Client: The target is a thioredoxin family protein from Zhenhengia yiwuensis, possibly just one domain of it: MQEVTTKEQIQDELNGHEMVVLYFTGSTCGACQAIRSKLEAMLRTYPYVKGIEVNGMKWPHIAADYGVFTLPIFILFVRAKEVVRESKHVNLLNFEERILRYQSMLEE

The starting binder is an 82-residue miniprotein: QNFLDLLRNAENEEELEAAIAYAERLEGLDADDEDAQSFFQFAIRLLQYAREGEGITEDIRRALRAFLRFFRENFGDRYLRQ

Predicted complex (target, then binder):
Amino acid sequence: MQEVTTKEQIQDELNGHEMVVLYFTGSTCGACQAIRSKLEAMLRTYPYVKGIEVNGMKWPHIAADYGVFTLPIFILFVRAKEVVRESKHVNLLNFEERILRYQSMLEE
Amino acid sequence: QNFLDLLRNAENEEELEAAIAYAERLEGLDADDEDAQSFFQFAIRLLQYAREGEGITEDIRRALRAFLRFFRENFGDRYLRQ
Repeated sequence: MQEVTTKEQIQDELNGHEMVVLYFTGSTCGACQAIRSKLEAMLRTYPYVKGIEVNGMKWPHIAADYGVFTLPIFILFVRAKEVVRESKHVNLLNFEERILRYQSMLEE
Repeated sequence: QNFLDLLRNAENEEELEAAIAYAERLEGLDADDEDAQSFFQFAIRLLQYAREGEGITEDIRRALRAFLRFFRENFGDRYLRQ
């Protein structure tokens, strides 16, 4: 996933892609690495979804601006609008289903 | 006198330092609770970020208020009693 470090970069990606996954990661979490790897593998199946990540420990003010106060959190945006947010307890199959449903809505 | 009051009322560098020290102590007391540790680590980092920058600006205070609401909703009054 592409790392971004500013709110402006996030906004550029949200405006430049119809579907974006924004991943806020922590620097020391073993679960973060496992989830990151699974998320990256899943996103290869959905090339129309742009993945970006932010280090929430390095840039906590950005995380706070998105209402993120624990790490990791990942958020699905569709046409720059938040539609789903998940934690380390995510069921990725359910998250994948949400991607498919929103993609179907966009294609109609 | 509790952690939430320190966060709510912090306005200068001395109060920021006190809030950081309190959060570090609470993080150490509850080492088994990964979610609580994540919240304390985030609070510490946000306060450090404020100290390194322009202090407690309105944007930082808004973030702290949102953090306090979120923390209370997820942990209740658990850390008020110690």

Where do they meet?

Consultant: Binder helices 3 and 4 cover a patch running from the target's M57, past helical P60, H61, A63 and A64, to loop residues F69 and T70. Every structure and binding effect here is computed, so however plausible, none is a measurement. The starting design is our first baseline.

Client: Could Q41F cost the binder some of its grip on the target?

Consultant: Yes, the predicted grip loosens. Q41, in helix 3, only grazes the target's M57. With phenylalanine there, the binder has no reliable modelled placement, so the new contacts are unknown. A rigid ring may be too bulky for this edge.

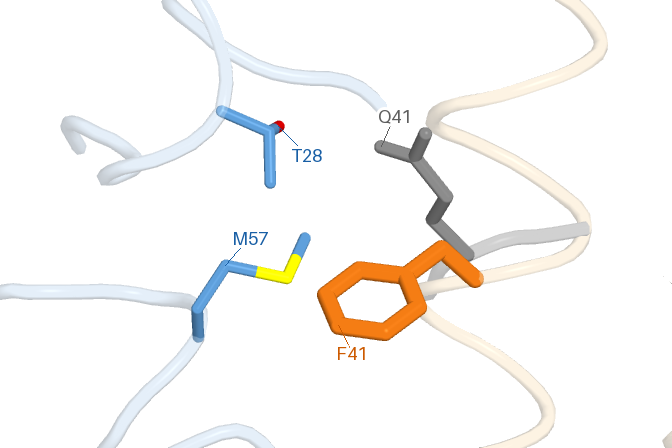
Q41F near target T28 and M57, with the old side chain gray, the new one orange and target residues blue. In every panel, a dashed line is a polar contact in that particular model; the discussion ignores those that don't recur across predictions.

Client: After F70Y, how well does this binder bind?

Consultant: Probably about as well as before. The binder's F70, in helix 4, rests against the target's F69. Tyrosine keeps that contact and also reaches the target's T70, so there seems to be room for a hydroxyl but little reward. We keep phenylalanine.

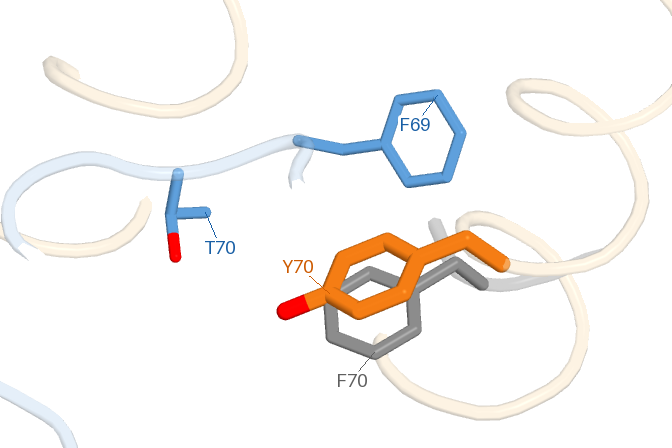
F70Y with target F69 and T70.

Client: Explain how E34D changes binding.

Consultant: It leaves predicted binding as is. This helix 3 glutamate only brushes the target's K88, and the shorter aspartate does likewise with the same negative charge. E34 stays.

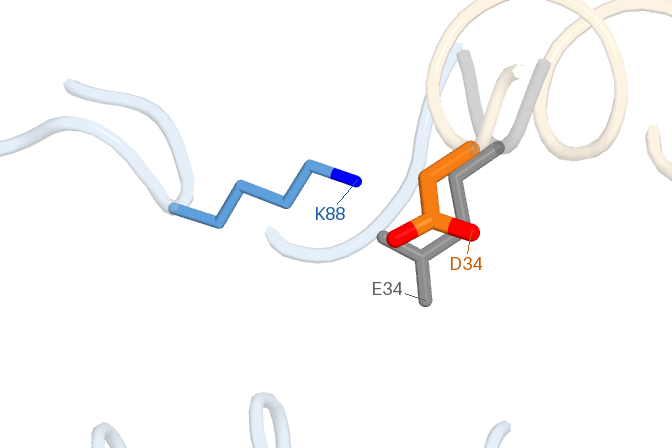
E34D beside target K88.

Client: Could F42Y weaken the binder's hold?

Consultant: Yes, the modelled hold weakens. F42, in helix 3, nestles among the target's P60, A63, A64 and F69, and the tyrosine design finds no convincing pose. A hydroxyl in such nonpolar surroundings probably lacks space or a hydrogen-bond partner. We keep phenylalanine.

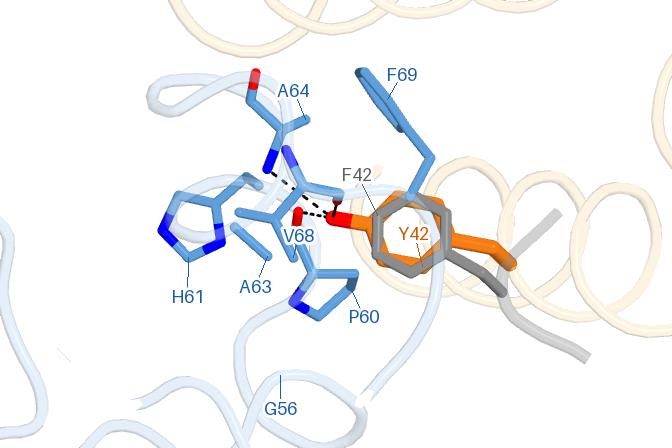
F42Y with target G56, P60, H61, A63, A64, V68 and F69.

Client: How well does it bind after L46T?

Consultant: Probably less well than before. L46, a helical turn beyond F42, lies against the target's P60 and H61. With threonine, the binder's position becomes uncertain. A shorter, more polar side chain presumably covers that surface poorly, so leucine stays.

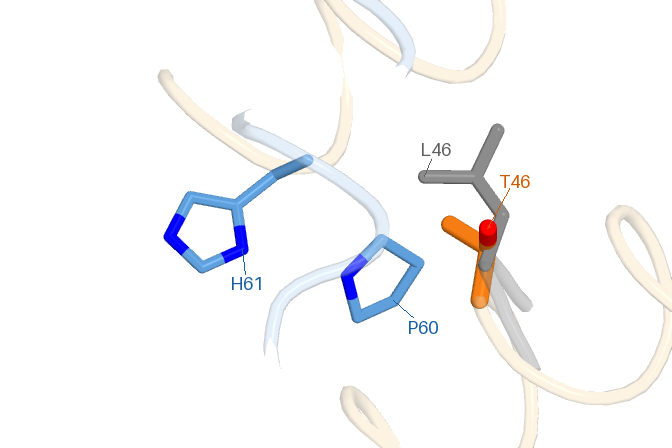
L46T beside target P60 and H61.

Client: Briefly, what does R45V do to binding?

Consultant: It leaves computed binding about where it is. R45, in helix 3, leans on the target's M57 and P60 and hydrogen-bonds to the M57 backbone. Valine gives up the bond but touches both residues, suggesting that nonpolar contact is enough here. With nothing gained, the baseline keeps arginine.

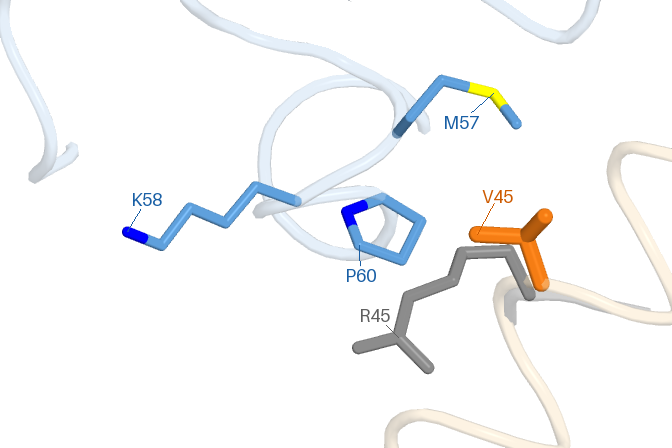
R45V with target M57, K58 and P60.

Client: Could E27L cost the binder any grip?

Consultant: No, the predicted grip stays as before. Position 27 is in helix 2, and neither glutamate nor leucine makes lasting contact with the target, so the added hydrophobic surface has no partner there. We leave this change behind.

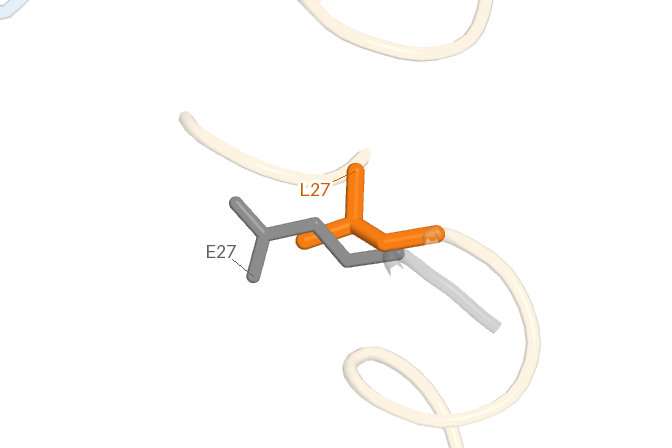
E27L, with no target residue close enough to draw.

Client: After Y49V, how well does it bind?

Consultant: Probably about as well as before. Y49, in helix 3, covers the target's P60 and H61 and hydrogen-bonds to H61. Valine reaches only P60. Meanwhile, the binder's I60 settles against H61, and its R45 loses touch with P60. That rearrangement may offset the missing ring, but the baseline retains tyrosine.

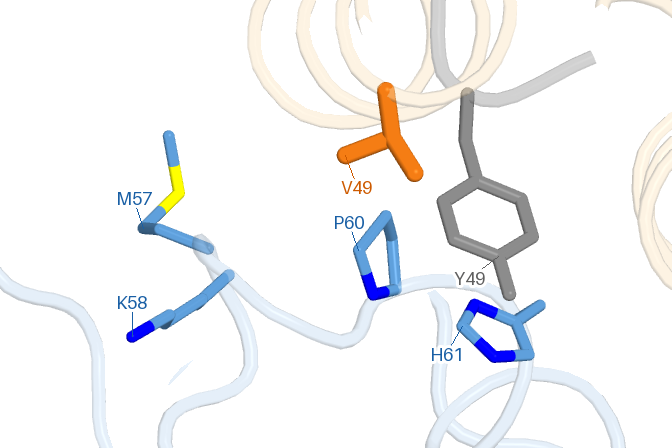
Y49V with target M57, K58, P60 and H61.

Client: Explain briefly how D35N affects binding.

Consultant: It leaves modelled binding much the same. The change removes a negative charge from helix 3 while preserving shape. Neither side chain engages the target consistently, which may be why the charge matters little. D35 stays.

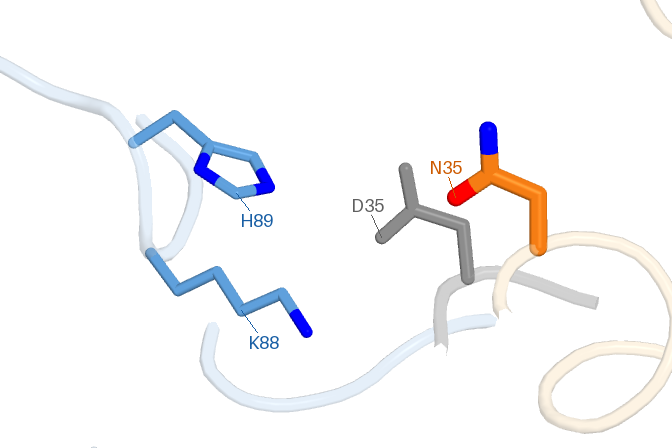
D35N near target K88 and H89.

Client: Could L68R loosen the binder's grip?

Consultant: No, the predicted grip tightens. Neither leucine nor arginine at this helix 4 position keeps contact with the target, though the binder's F42 now also reaches the target's L71. Arginine might suit an exposed position or shift the helices, but the contacts don't establish a cause. L68R joins the baseline.

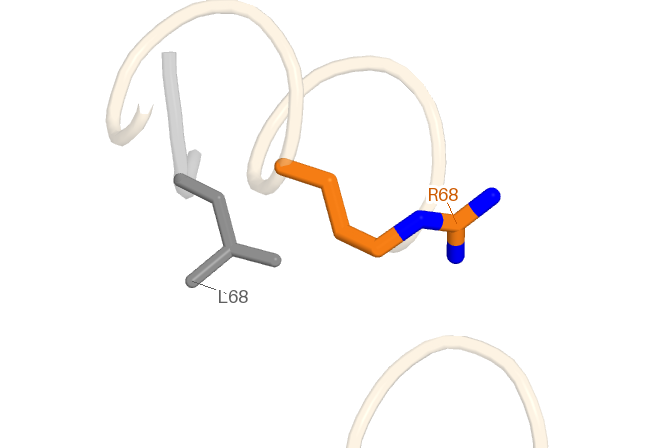
L68R, with no target residue near enough to show.

Client: How well does that new baseline bind after L46E?

Consultant: Probably far less well than before. Leucine's fit against the target's P60 and H61 gives way to a complex with no dependable arrangement. As with threonine, helix 3 loses nonpolar surface, and glutamate would also bring a charge that is costly to bury. Leucine stays.

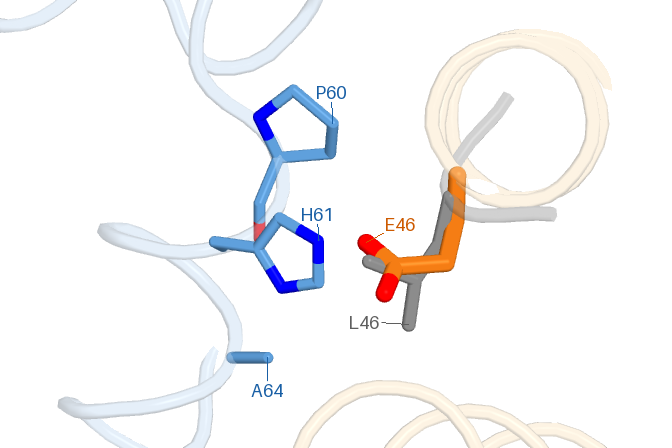
L46E with target P60, H61 and A64.

Client: How does S38N change binding?

Consultant: It leaves predicted binding as is. S38, in helix 3, sits against the target's T70. Asparagine keeps that contact and adds a hydrogen bond to the backbone of the target's L71. Such a bond may merely replace one with water. We keep serine.

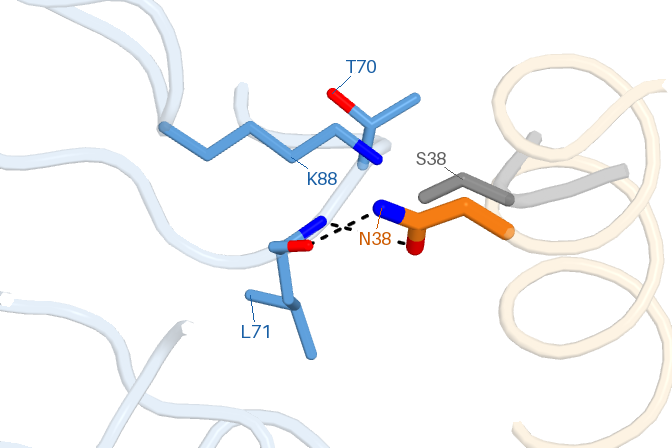
S38N with target T70, L71 and K88.

Client: Could R45L cost the binder some of its hold?

Consultant: No, the computed hold stays as before. Like valine, leucine keeps helix 3 in contact with the target's M57 and P60 without arginine's bond to the M57 backbone. Both results suggest that the charged tip is dispensable. Still, arginine remains in the baseline.

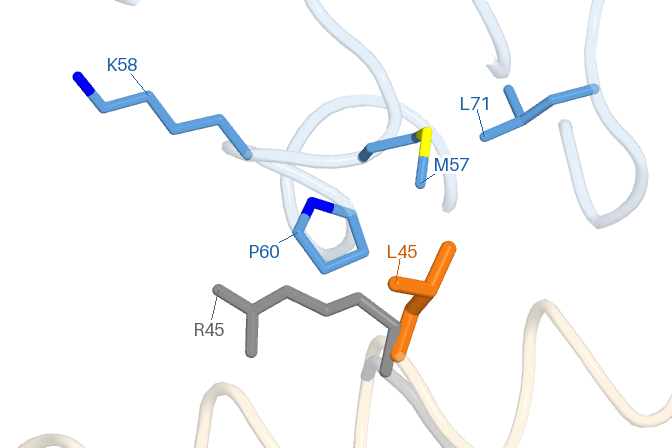
R45L with target M57, K58, P60 and L71.

Client: After S38M, how well does it bind?

Consultant: Probably about as well as before. Methionine trades serine's contact with the target's T70 for one with L71. The binder's F42 loses L71, while its Y49 gains the target's W59. Contacts seem to be redistributed without net benefit, and this helix 3 position appears to accept polar and nonpolar side chains. Serine stays.

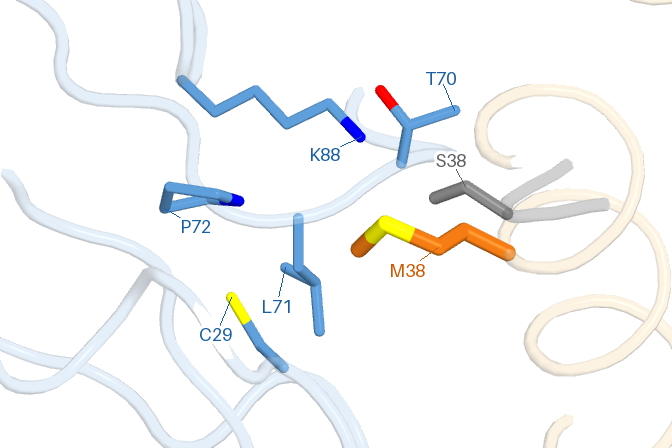
S38M with target C29, T70, L71, P72 and K88.

Client: Explain briefly what D59E does to binding.

Consultant: It boosts predicted binding. The binder's D59, in helix 4, has no persistent target contact, whereas the longer glutamate reaches the target's H61. That reach plausibly helps, although it brings a negative charge near the target's D65 and the binder's F42 loses contact with L71. D59E joins L68R in the baseline.

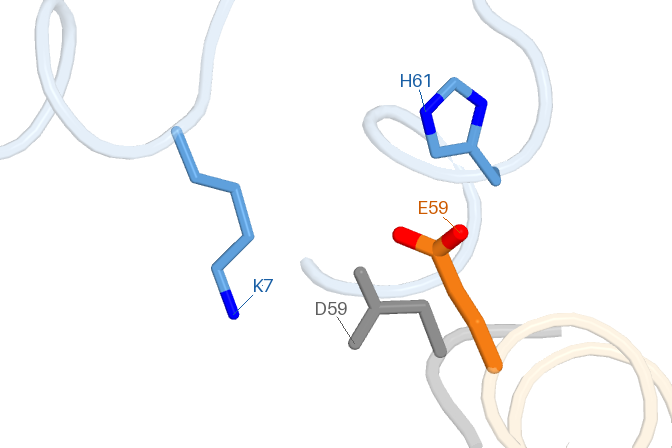
D59E near target K7 and H61.

Client: Could I60V cost the binder some grip?

Consultant: Yes, the modelled grip loosens. The binder's I60, in helix 4, just skims the target's H61, and valine, one carbon smaller, no longer stays in touch. So light a contact may not be the whole explanation, and isoleucine could also brace the binder's helices. We keep it.

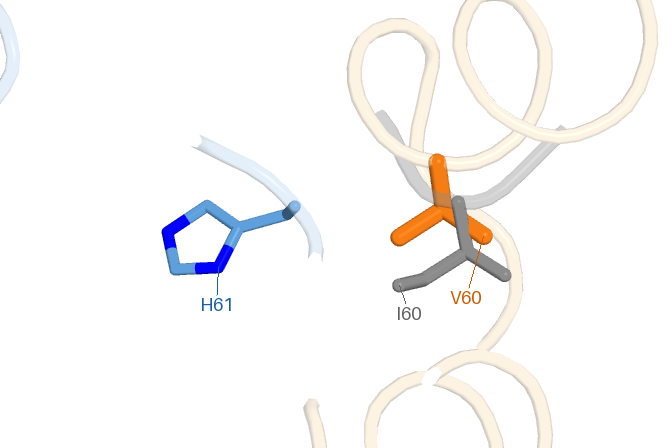
I60V beside target H61.

Client: After F67L, how well does this binder bind?

Consultant: Probably far better than before. At this helix 4 position, both phenylalanine and leucine lie against the target's F69. The binder's F42 regains the target's L71, while the binder's R62 loses a salt bridge to the target's D65. The smaller, more flexible leucine may let the helices seat better around F69, though the contacts alone don't explain so large a gain. F67L is carried forward.

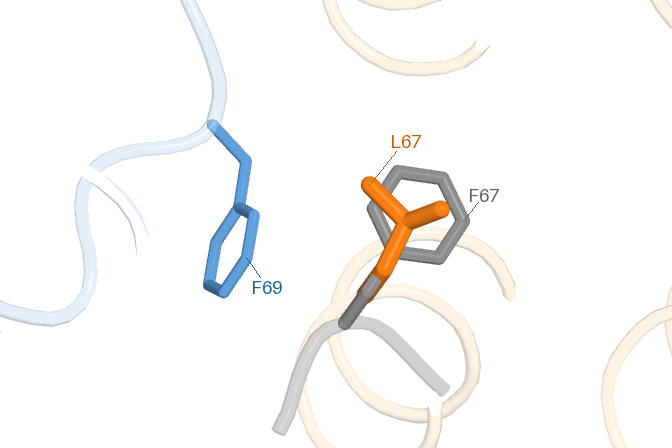
F67L beside target F69.

Client: Which design comes out best overall?

Consultant: The one combining D59E, F67L and L68R, which is predicted to bind far better than the start, with a confidently modelled interface. Its sequence is: QNFLDLLRNAENEEELEAAIAYAERLEGLDADDEDAQSFFQFAIRLLQYAREGEGITEEIRRALRALRRFFRENFGDRYLRQ

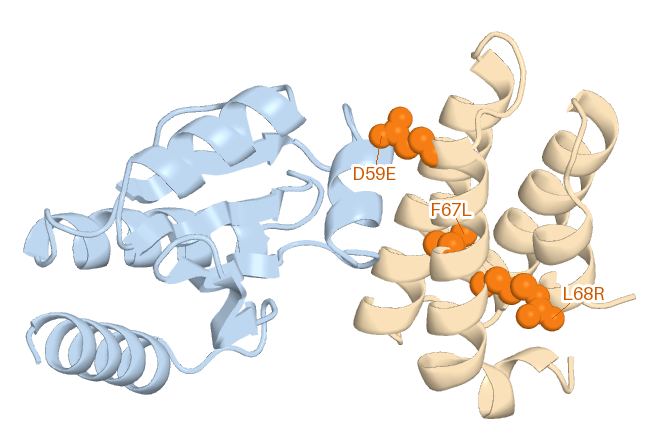
The final complex, with the target pale blue, the binder pale orange and side chains that differ from the start as orange spheres.

Client: So what does this target want from a binder?

Consultant: The predictions favor a nonpolar center. The binder's F42 touches the target's P60, A63, F69 and L71, and its L46 covers P60. The binder's F39, A66, L67 and F70 surround the target's F69. Fit seems to matter more than size: the models prefer phenylalanine to tyrosine at 42, leucine to phenylalanine at 67, and isoleucine to valine at 60.

Around that center, they favor glutamate at binder position 59, which in the final model forms a salt bridge with the target's K7, and arginine at 68, for reasons that remain unclear. The binder's E34 also pairs with the target's K88, and its D35 hydrogen-bonds to H89, though earlier changes at those two positions make little difference. Binder positions 38, 45, 49 and 70 touch the target but tolerate the alternatives tried, and gaining or losing a hydrogen bond at 38, 45 or 49 hardly moves predicted binding.

The predictions argue against phenylalanine at binder position 41, a hydroxyl on the ring at 42, and a polar side chain at 46, above all a negatively charged one.